Scientist: The target is a bacterial DUF6285 domain-containing protein, with this sequence: MQDRPTAPELLDAVREFITTELLPTVGDARLRFRTLVAANLLDMMHRELALEPALLRAEWERLTALLGDAAPSPANESELAAAVAAQQAILCTLIRQDRAPSGTFTALTHSVRAKLEIANPRYLDAFEPV

The starting binder is: MSEEEIKKKLLKLFKPYVKNQVIVANFAFSSEEKKKLKAELREVARSIFPDQDTSEVEKEIDKI

A model of the two together, with the target as the first chain:
Amino acid sequence: MQDRPTAPELLDAVREFITTELLPTVGDARLRFRTLVAANLLDMMHRELALEPALLRAEWERLTALLGDAAPSPANESELAAAVAAQQAILCTLIRQDRAPSGTFTALTHSVRAKLEIANPRYLDAFEPV
Amino acid sequence: MSEEEIKKKLLKLFKPYVKNQVIVANFAFSSEEKKKLKAELREVARSIFPDQDTSEVEKEIDKI
């Protein structure tokens, strides 16, 4: 049984407090802007907790296919994160050397779309899928 | 779709990603972390898009 409240539930509670109770009391324009940014960052963290495991798995699969890697599927999130970081470092090196495999920029497009899904999905409304 | 068309679309996606990084960095990062991020984003932009006009993305990076 998952402990209550969960991290996403706590993030929602803090965001609710900021937007409904704190924000109406803030008169200073600069502080109002920073308060809104803080609420938006909590929304981003909520999406990160919900989406990152699946997006990271998709990134691993995508880069494995791109790089021709025969490595076994990572067993847990820690190993998955490490494997993706290693793949990304290899790909960065290949790009700098002008040795990136065919399909690299399609893969990068998917990677940036995944980052935007967490960061601010409204930006994706303006772009067609690749 | 040609590789050049894919790179143009990637550049259009990269700009809003950078805009989000600007907001996060200016809210949460120290001067040293901002300096490091700024240098990294410039390097990424120039490495991925060597033959494209990256001036708009670089203007966003300058806001960090």
């Amino acid at each position: 049984m998952q402990d209550r409240p969960t991290a996403p539930e706590l993030l929602d509670a803090v965001r609710e407090f900021i937007t409904t109770e704190l924000l109406p009391t803030v008169g200073d324009a600069r502080l109002r802007f920073r308060t809104l940014v803080a609420a938006n960052l909590l929304d981003m963290m909520h999406r990160e907790l919900a989406l990152e495991p699946a997006l990271l798995r998709a990134e691993w699969e995508r880069l494995t296919a791109l790089l021709g890697d025969a490595a076994p599927s990572p067993a847990n999130e820690s190993e998955l994160a490490a494997a993706v970081a290693a793949q990304q470092a290899i790909l960065c090196t290949l790009i700098r050397q002008d040795r990136a495999p065919s399909g690299t920029f399609t893969a990068l497009t998917h990677s940036v779309r995944a980052k935007l899904e967490i960061a601010n999905p409204r930006y994706l409304d303006a772009f067609e899928p690749v | 779709m040609s590789e050049e068309e894919i790179k143009k679309k990637l550049l259009k996606l990269f700009k809003p990603y950078v805009k989000n990084q600007v907001i996060v960095a200016n809210f949460a990062f120290s001067s040293e972390e901002k300096k490091k991020l700024k240098a990294e984003l410039r390097e990424v932009a120039r490495s991925i898009f060597p033959d494209q006009d990256t001036s708009e993305v670089e203007k966003e990076i300058d806001k960090i």

Colleague: All structures and binding outcomes here are computer predictions, not measurements.

Scientist: What happens when the binder takes L10T, K12M and Y17I?

Colleague: That is a large predicted loss, so the starting design stays the baseline. Binder Leu10 lies against target Leu108, Thr109 and Val112. Threonine hydrogen-bonds to Thr109 and touches target Phe105, but gives up Val112. Met12 loses the lysine's contact with target Phe127, while Ile17 keeps the tyrosine's partners. Poorer hydrophobic coverage may be responsible, though no mutation is isolated.

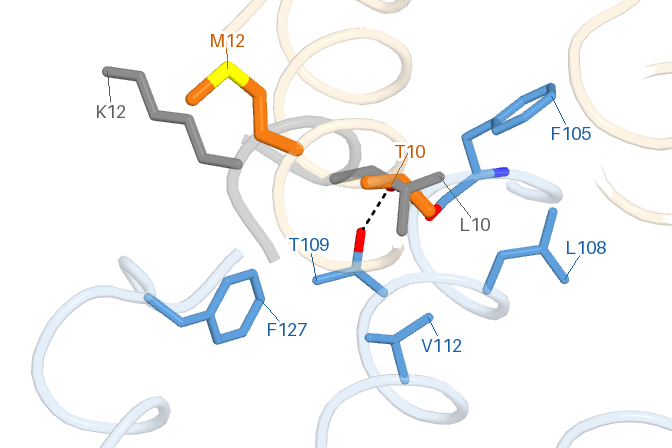
L10T and K12M, with old side chains gray and new ones orange, beside target Phe105, Leu108, Thr109, Val112 and Phe127 in blue. In every panel, a dashed line is a polar contact in that particular model; the description keeps to bonds found in a majority of the models.

Scientist: How about I23V with E43Q?

Colleague: Predicted binding is about the same, and neither is kept. The smaller valine still reaches target Val37. Glutamine gives up binder Glu43's salt bridge to target Arg96, which suggests that this charge pair contributes little.

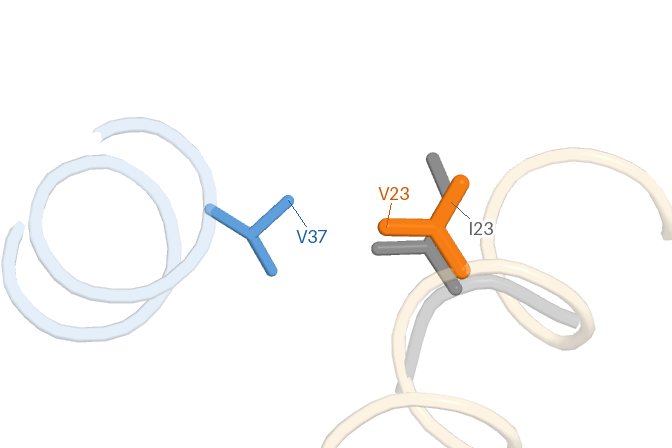
I23V beside target Val37.

Scientist: What do L13E and N20S do?

Colleague: They are predicted to weaken binding greatly. In the baseline, binder Leu13 rests against target Arg113 and Phe127, and binder Asn20 meets target Ala119. The candidate has no reliable bound structure, so its contacts are unknown. Partly burying a charge in place of leucine could be costly.

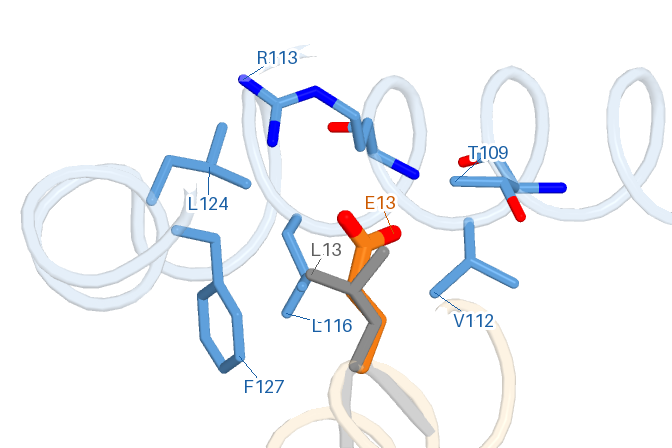
L13E, laid onto the baseline's pose, among target Val112, Arg113, Leu116 and Phe127.

Scientist: And L10R together with P16Y?

Colleague: This is a far poorer predicted binder, with no dependable placement on the target. Arginine brings a charge to binder Leu10's largely nonpolar site, a plausible mismatch. Tyrosine also adds bulk where binder Pro16 meets target Leu116, Tyr123 and Phe127, so either mutation could matter.

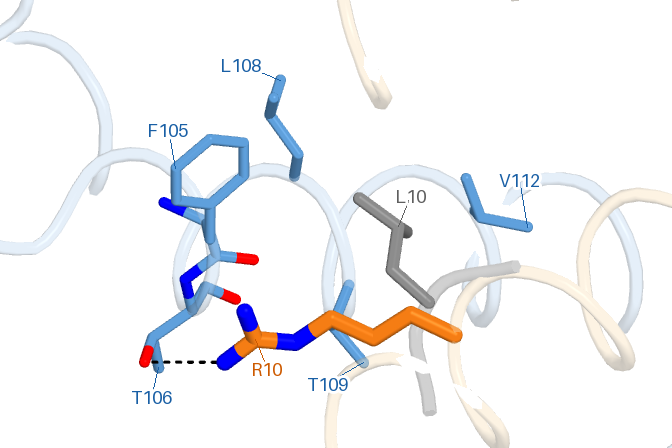
L10R near target Phe105, Leu108, Thr109 and Val112.

Scientist: How does a candidate with P16L, Y17F and F29I fare?

Colleague: It is computed to be unfavorable. Binder positions 16 and 17 both lose target Leu116, and target Val112 trades contact with binder Leu10 for binder Leu13. Position 29, in a binder loop, makes no lasting contact either way. Uncovering Leu116 may contribute to the loss.

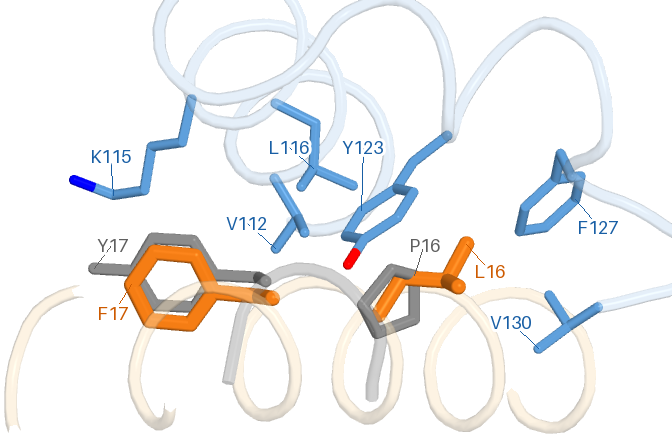
P16L and Y17F with target Lys115, Leu116, Tyr123 and Phe127.

Scientist: What about K7Y, L10F and F27Y?

Colleague: They are expected to reduce affinity sharply. In the baseline, binder Lys7 leans on target Phe105, and binder Phe27 covers target Arg34, Val37, Ala38 and Leu41. Rings at binder positions 7 and 10 might crowd the interface, and a hydroxyl at 27 might suit that patch poorly, but the complex is too uncertain to tell.

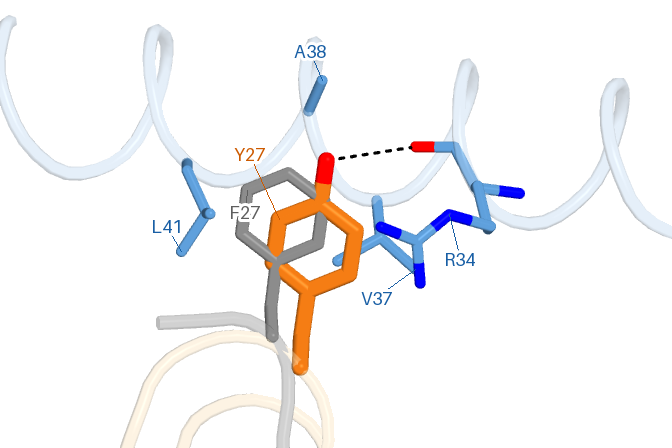
F27Y beside target Arg34, Val37, Ala38 and Leu41.

Scientist: Suppose K7Y comes with F14Y instead?

Colleague: That is another large predicted loss, again without a trustworthy bound arrangement. Binder Phe14 only grazes target Val112, and tyrosine would add a polar group near that nonpolar side chain. K7Y is also suspect, being shared with the previous candidate, but it never appears alone.

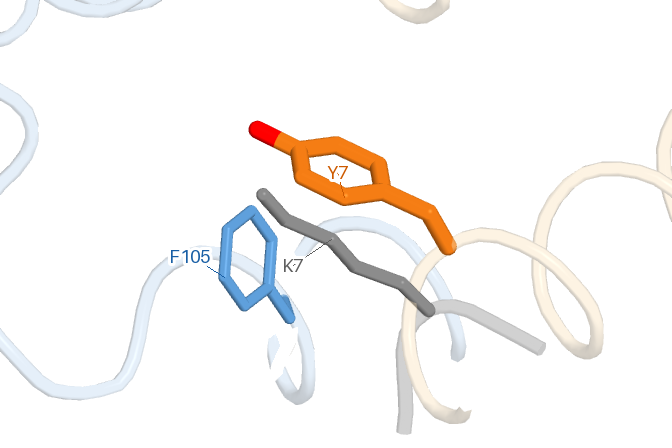
K7Y next to target Phe105.

Scientist: What comes of I6Q, K7L and I48V?

Colleague: They are computed to be roughly neutral, so the baseline stands. Binder position 6 exchanges packing against target Phe105 for a hydrogen bond to target Thr106. Binder Leu7 and Val48 still cover Phe105, although the shorter valine no longer reaches target Leu108. This region seems to accept some variation.

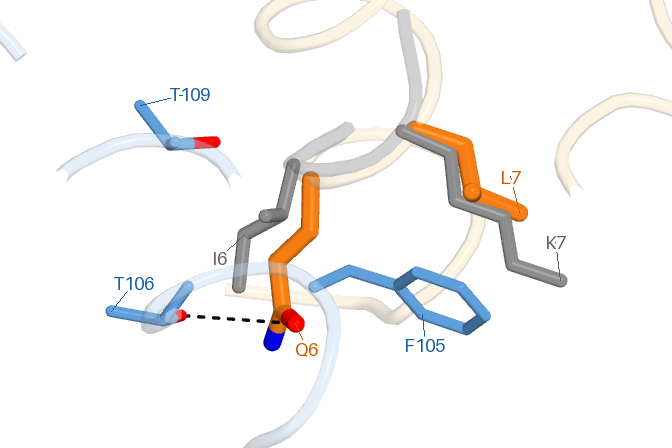
I6Q and K7L with target Phe105, Thr106 and Thr109.

Scientist: And L13F, K19E and F27L?

Colleague: The combination is predicted to weaken binding severely. It reshapes binder Leu13 and Phe27, which sit on separate target patches, and reverses the charge of binder Lys19, which just brushes target Tyr123. No credible complex emerges, so contacts cannot identify the cause.

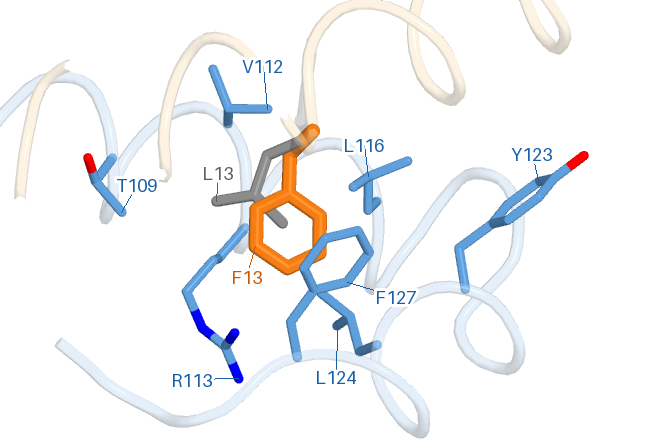
L13F, laid onto the baseline's pose, among target Val112, Arg113, Leu116 and Phe127.

Scientist: What is the result of L13W, P16L and N20Y?

Colleague: It is a much poorer predicted binder. Binder Trp13 spreads across target Thr109, Arg113, Leu116 and Phe127, while binder Leu16 lacks proline's contact with Leu116. Binder position 20 moves from target Ala119 to Asn120 and Tyr123. The packing looks ample, so the contacts do not readily explain the loss.

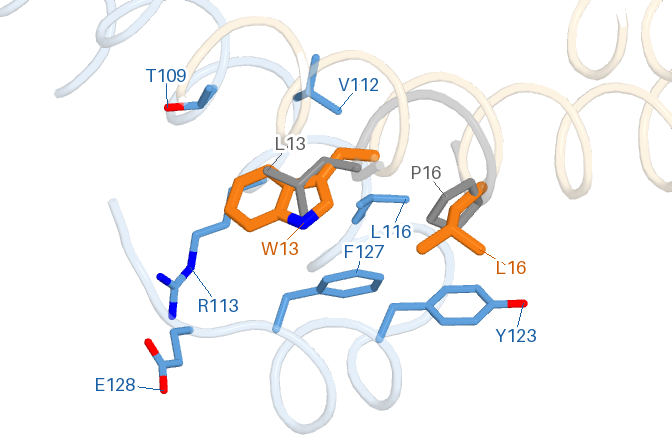
L13W and P16L against target Thr109, Arg113, Leu116, Tyr123 and Phe127.

Scientist: How do F14W, I61L and D62N turn out?

Colleague: They are a predicted gain, and this candidate becomes the baseline. Binder Trp14 settles against target Val112, which phenylalanine hardly reaches. Binder Leu13 adds contacts with target Thr109 and Val112, and binder Val24 with target Leu41. Positions 61 and 62, on the binder's third helix, have no stable target contact. The larger ring probably fills a hydrophobic gap, though the other mutations could help indirectly.

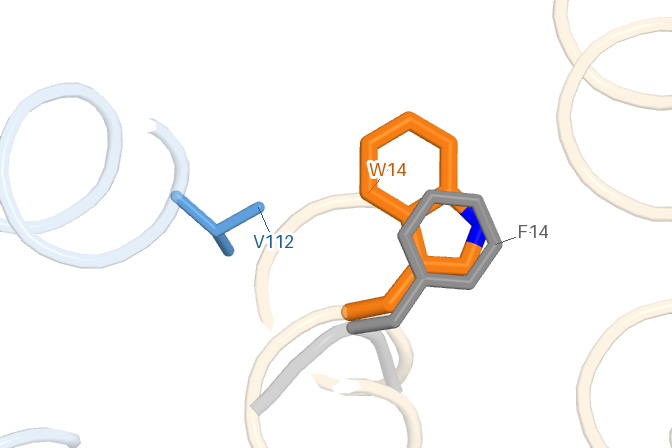
F14W beside target Val112.

Scientist: From that baseline, what do L13W, P16M and F27S give?

Colleague: Expected affinity hardly changes, and they are not carried forward. Binder Trp13 loses leucine's contacts with target Val112 and Leu116, and Ser27 retains only target Val37 from phenylalanine's patch. Binder Met16 reaches target Tyr123 and Phe127, whereas proline in this baseline meets only Tyr123. Gains and losses may cancel, but neither Leu13 nor Phe27 appears indispensable to the binder here.

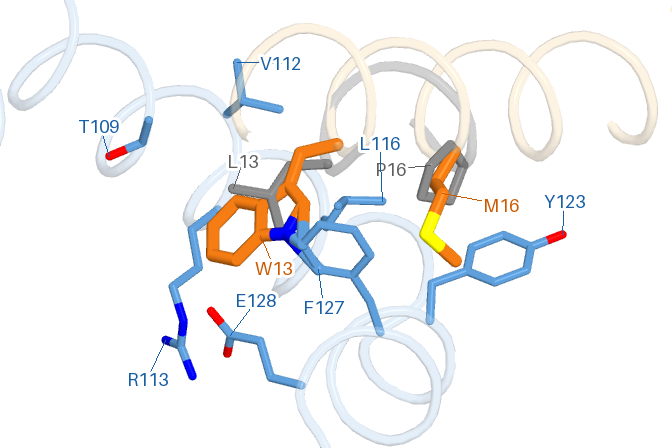
L13W and P16M near target Val112, Arg113, Leu116, Tyr123 and Phe127.

Scientist: What about E3D, K7H and F27W?

Colleague: Predicted binding stays about level, leaving the baseline in place. Binder Asp3 lets go of target Phe105, while binder His7 stays against it. Trp27 covers the same patch as phenylalanine and adds a hydrogen bond to the backbone of target Arg34, with no evident net benefit in this combination.

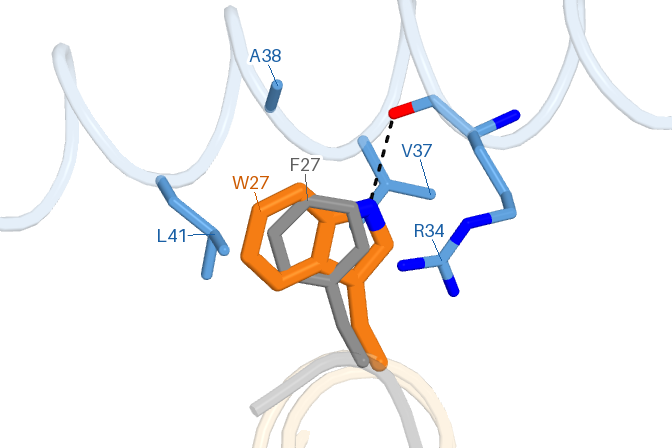
F27W with target Arg34, Val37, Ala38 and Leu41.

Scientist: And a candidate carrying E3Y, L13D and V24H?

Colleague: Those mutations are expected to reduce affinity. Binder Tyr3 and His24 keep their predecessors' partners. Asp13 forms a salt bridge with target Arg113 and a hydrogen bond to target Tyr123, but abandons leucine's packing against target Thr109, Val112, Leu116 and Phe127. Binder Lys9 also ends up near the like-charged Arg113. The new polar bonds apparently fail to repay the lost hydrophobic contact.

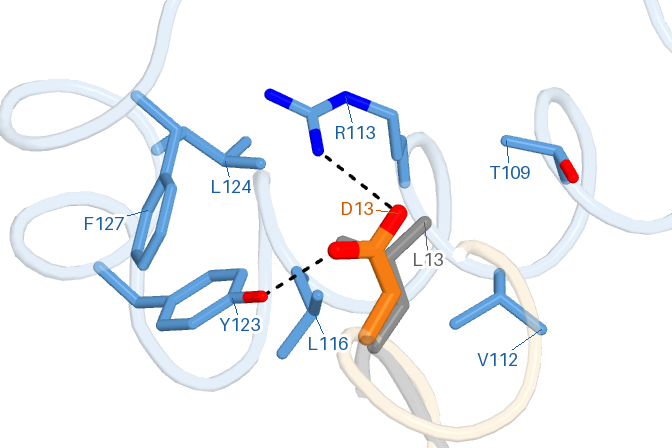
L13D among target Val112, Arg113, Leu116, Tyr123 and Phe127.

Scientist: What follows from L10F, I23A and F27S?

Colleague: They are computed to be strongly unfavorable. Binder Phe10 gains target Phe105 but loses Thr109. Binder Ala23 falls short of target Val37, and Ser27 leaves target Arg34, Ala38 and Leu41 behind. Since F27S also occurs in a neutral candidate, the cost may come from replacing Leu10 or from shrinking positions 23 and 27 together.

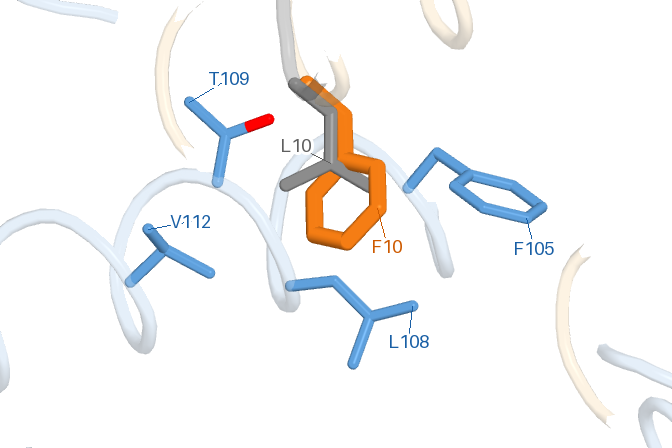
L10F beside target Phe105, Leu108, Thr109 and Val112.

Scientist: How do E3N and P16L fare?

Colleague: They are predicted to strengthen binding, and both join the baseline. Binder Leu16 keeps proline's contact with target Tyr123 and extends to Phe127, while binder Asn3 only skims target Phe105. Elsewhere, binder Ser47 and Pro50 pick up target Cys92 and Ile95, respectively. Leucine offers more nonpolar surface and generally suits a helix better than proline. Still, P16L also appears in two losing candidates, so any benefit seems to depend on its neighbours, here Trp14 and the original Leu13, Tyr17 and Asn20.

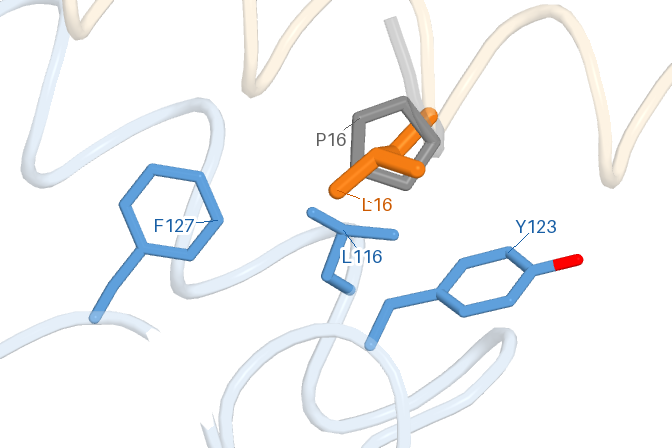
P16L with target Leu116, Tyr123 and Phe127.

Scientist: What happens with W14F and L16P?

Colleague: That is a large predicted loss, so the baseline is kept. Binder Trp14 lies against target Val112 and Lys115, whereas phenylalanine scarcely meets Val112. Binder Pro16 holds target Tyr123 but loses Phe127. Because E3N, I61L and D62N remain, this reversal shows that Trp14 and Leu16 matter to the prediction as a pair, without separating their shares.

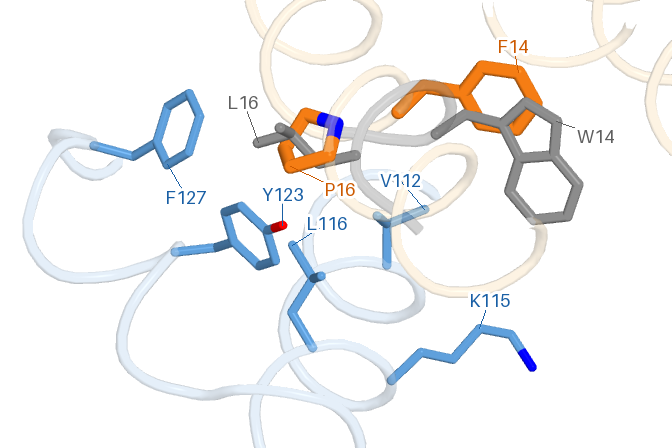
L16P and W14F near target Val112, Lys115, Tyr123 and Phe127.

Scientist: Which design is best overall?

Colleague: The one carrying E3N, F14W, P16L, I61L and D62N, a far better predicted binder than the start, with a confidently modelled interface. Its sequence is: MSNEEIKKKLLKLWKLYVKNQVIVANFAFSSEEKKKLKAELREVARSIFPDQDTSEVEKELNKI

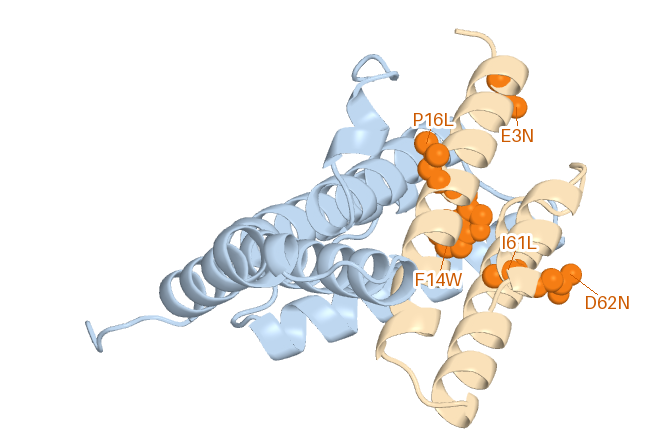
The whole final complex, with the target pale blue, the binder pale orange and the side chains that differ from the start as orange spheres.

Scientist: So what does this target want from a binder?

Colleague: The predictions favor a largely hydrophobic face along the binder's first helix. The best support is for tryptophan at 14, against target Val112 and Lys115, together with leucine at 16, against target Tyr123 and Phe127. Around them, the favored design keeps Leu10 on target Leu108 and Val112, Leu13 on target Val112, Arg113 and Phe127, Tyr17 on target Lys115 and Leu116, and Asn20 on target Ala119. Nonpolar side chains at binder positions 23, 24 and 27 cover the patch around target Val37 and Leu41. Binder positions 3, 6, 43 and 48 look more permissive.

The predictions disfavor candidates that replace binder Leu10, Tyr17 or Asn20, put an acid at 13 or tyrosine at 7, or shrink 23 and 27 together, although each warning rests on combined mutations. Candidates that add hydrogen bonds or a salt bridge show no predicted gain, while those that improve extend their nonpolar packing.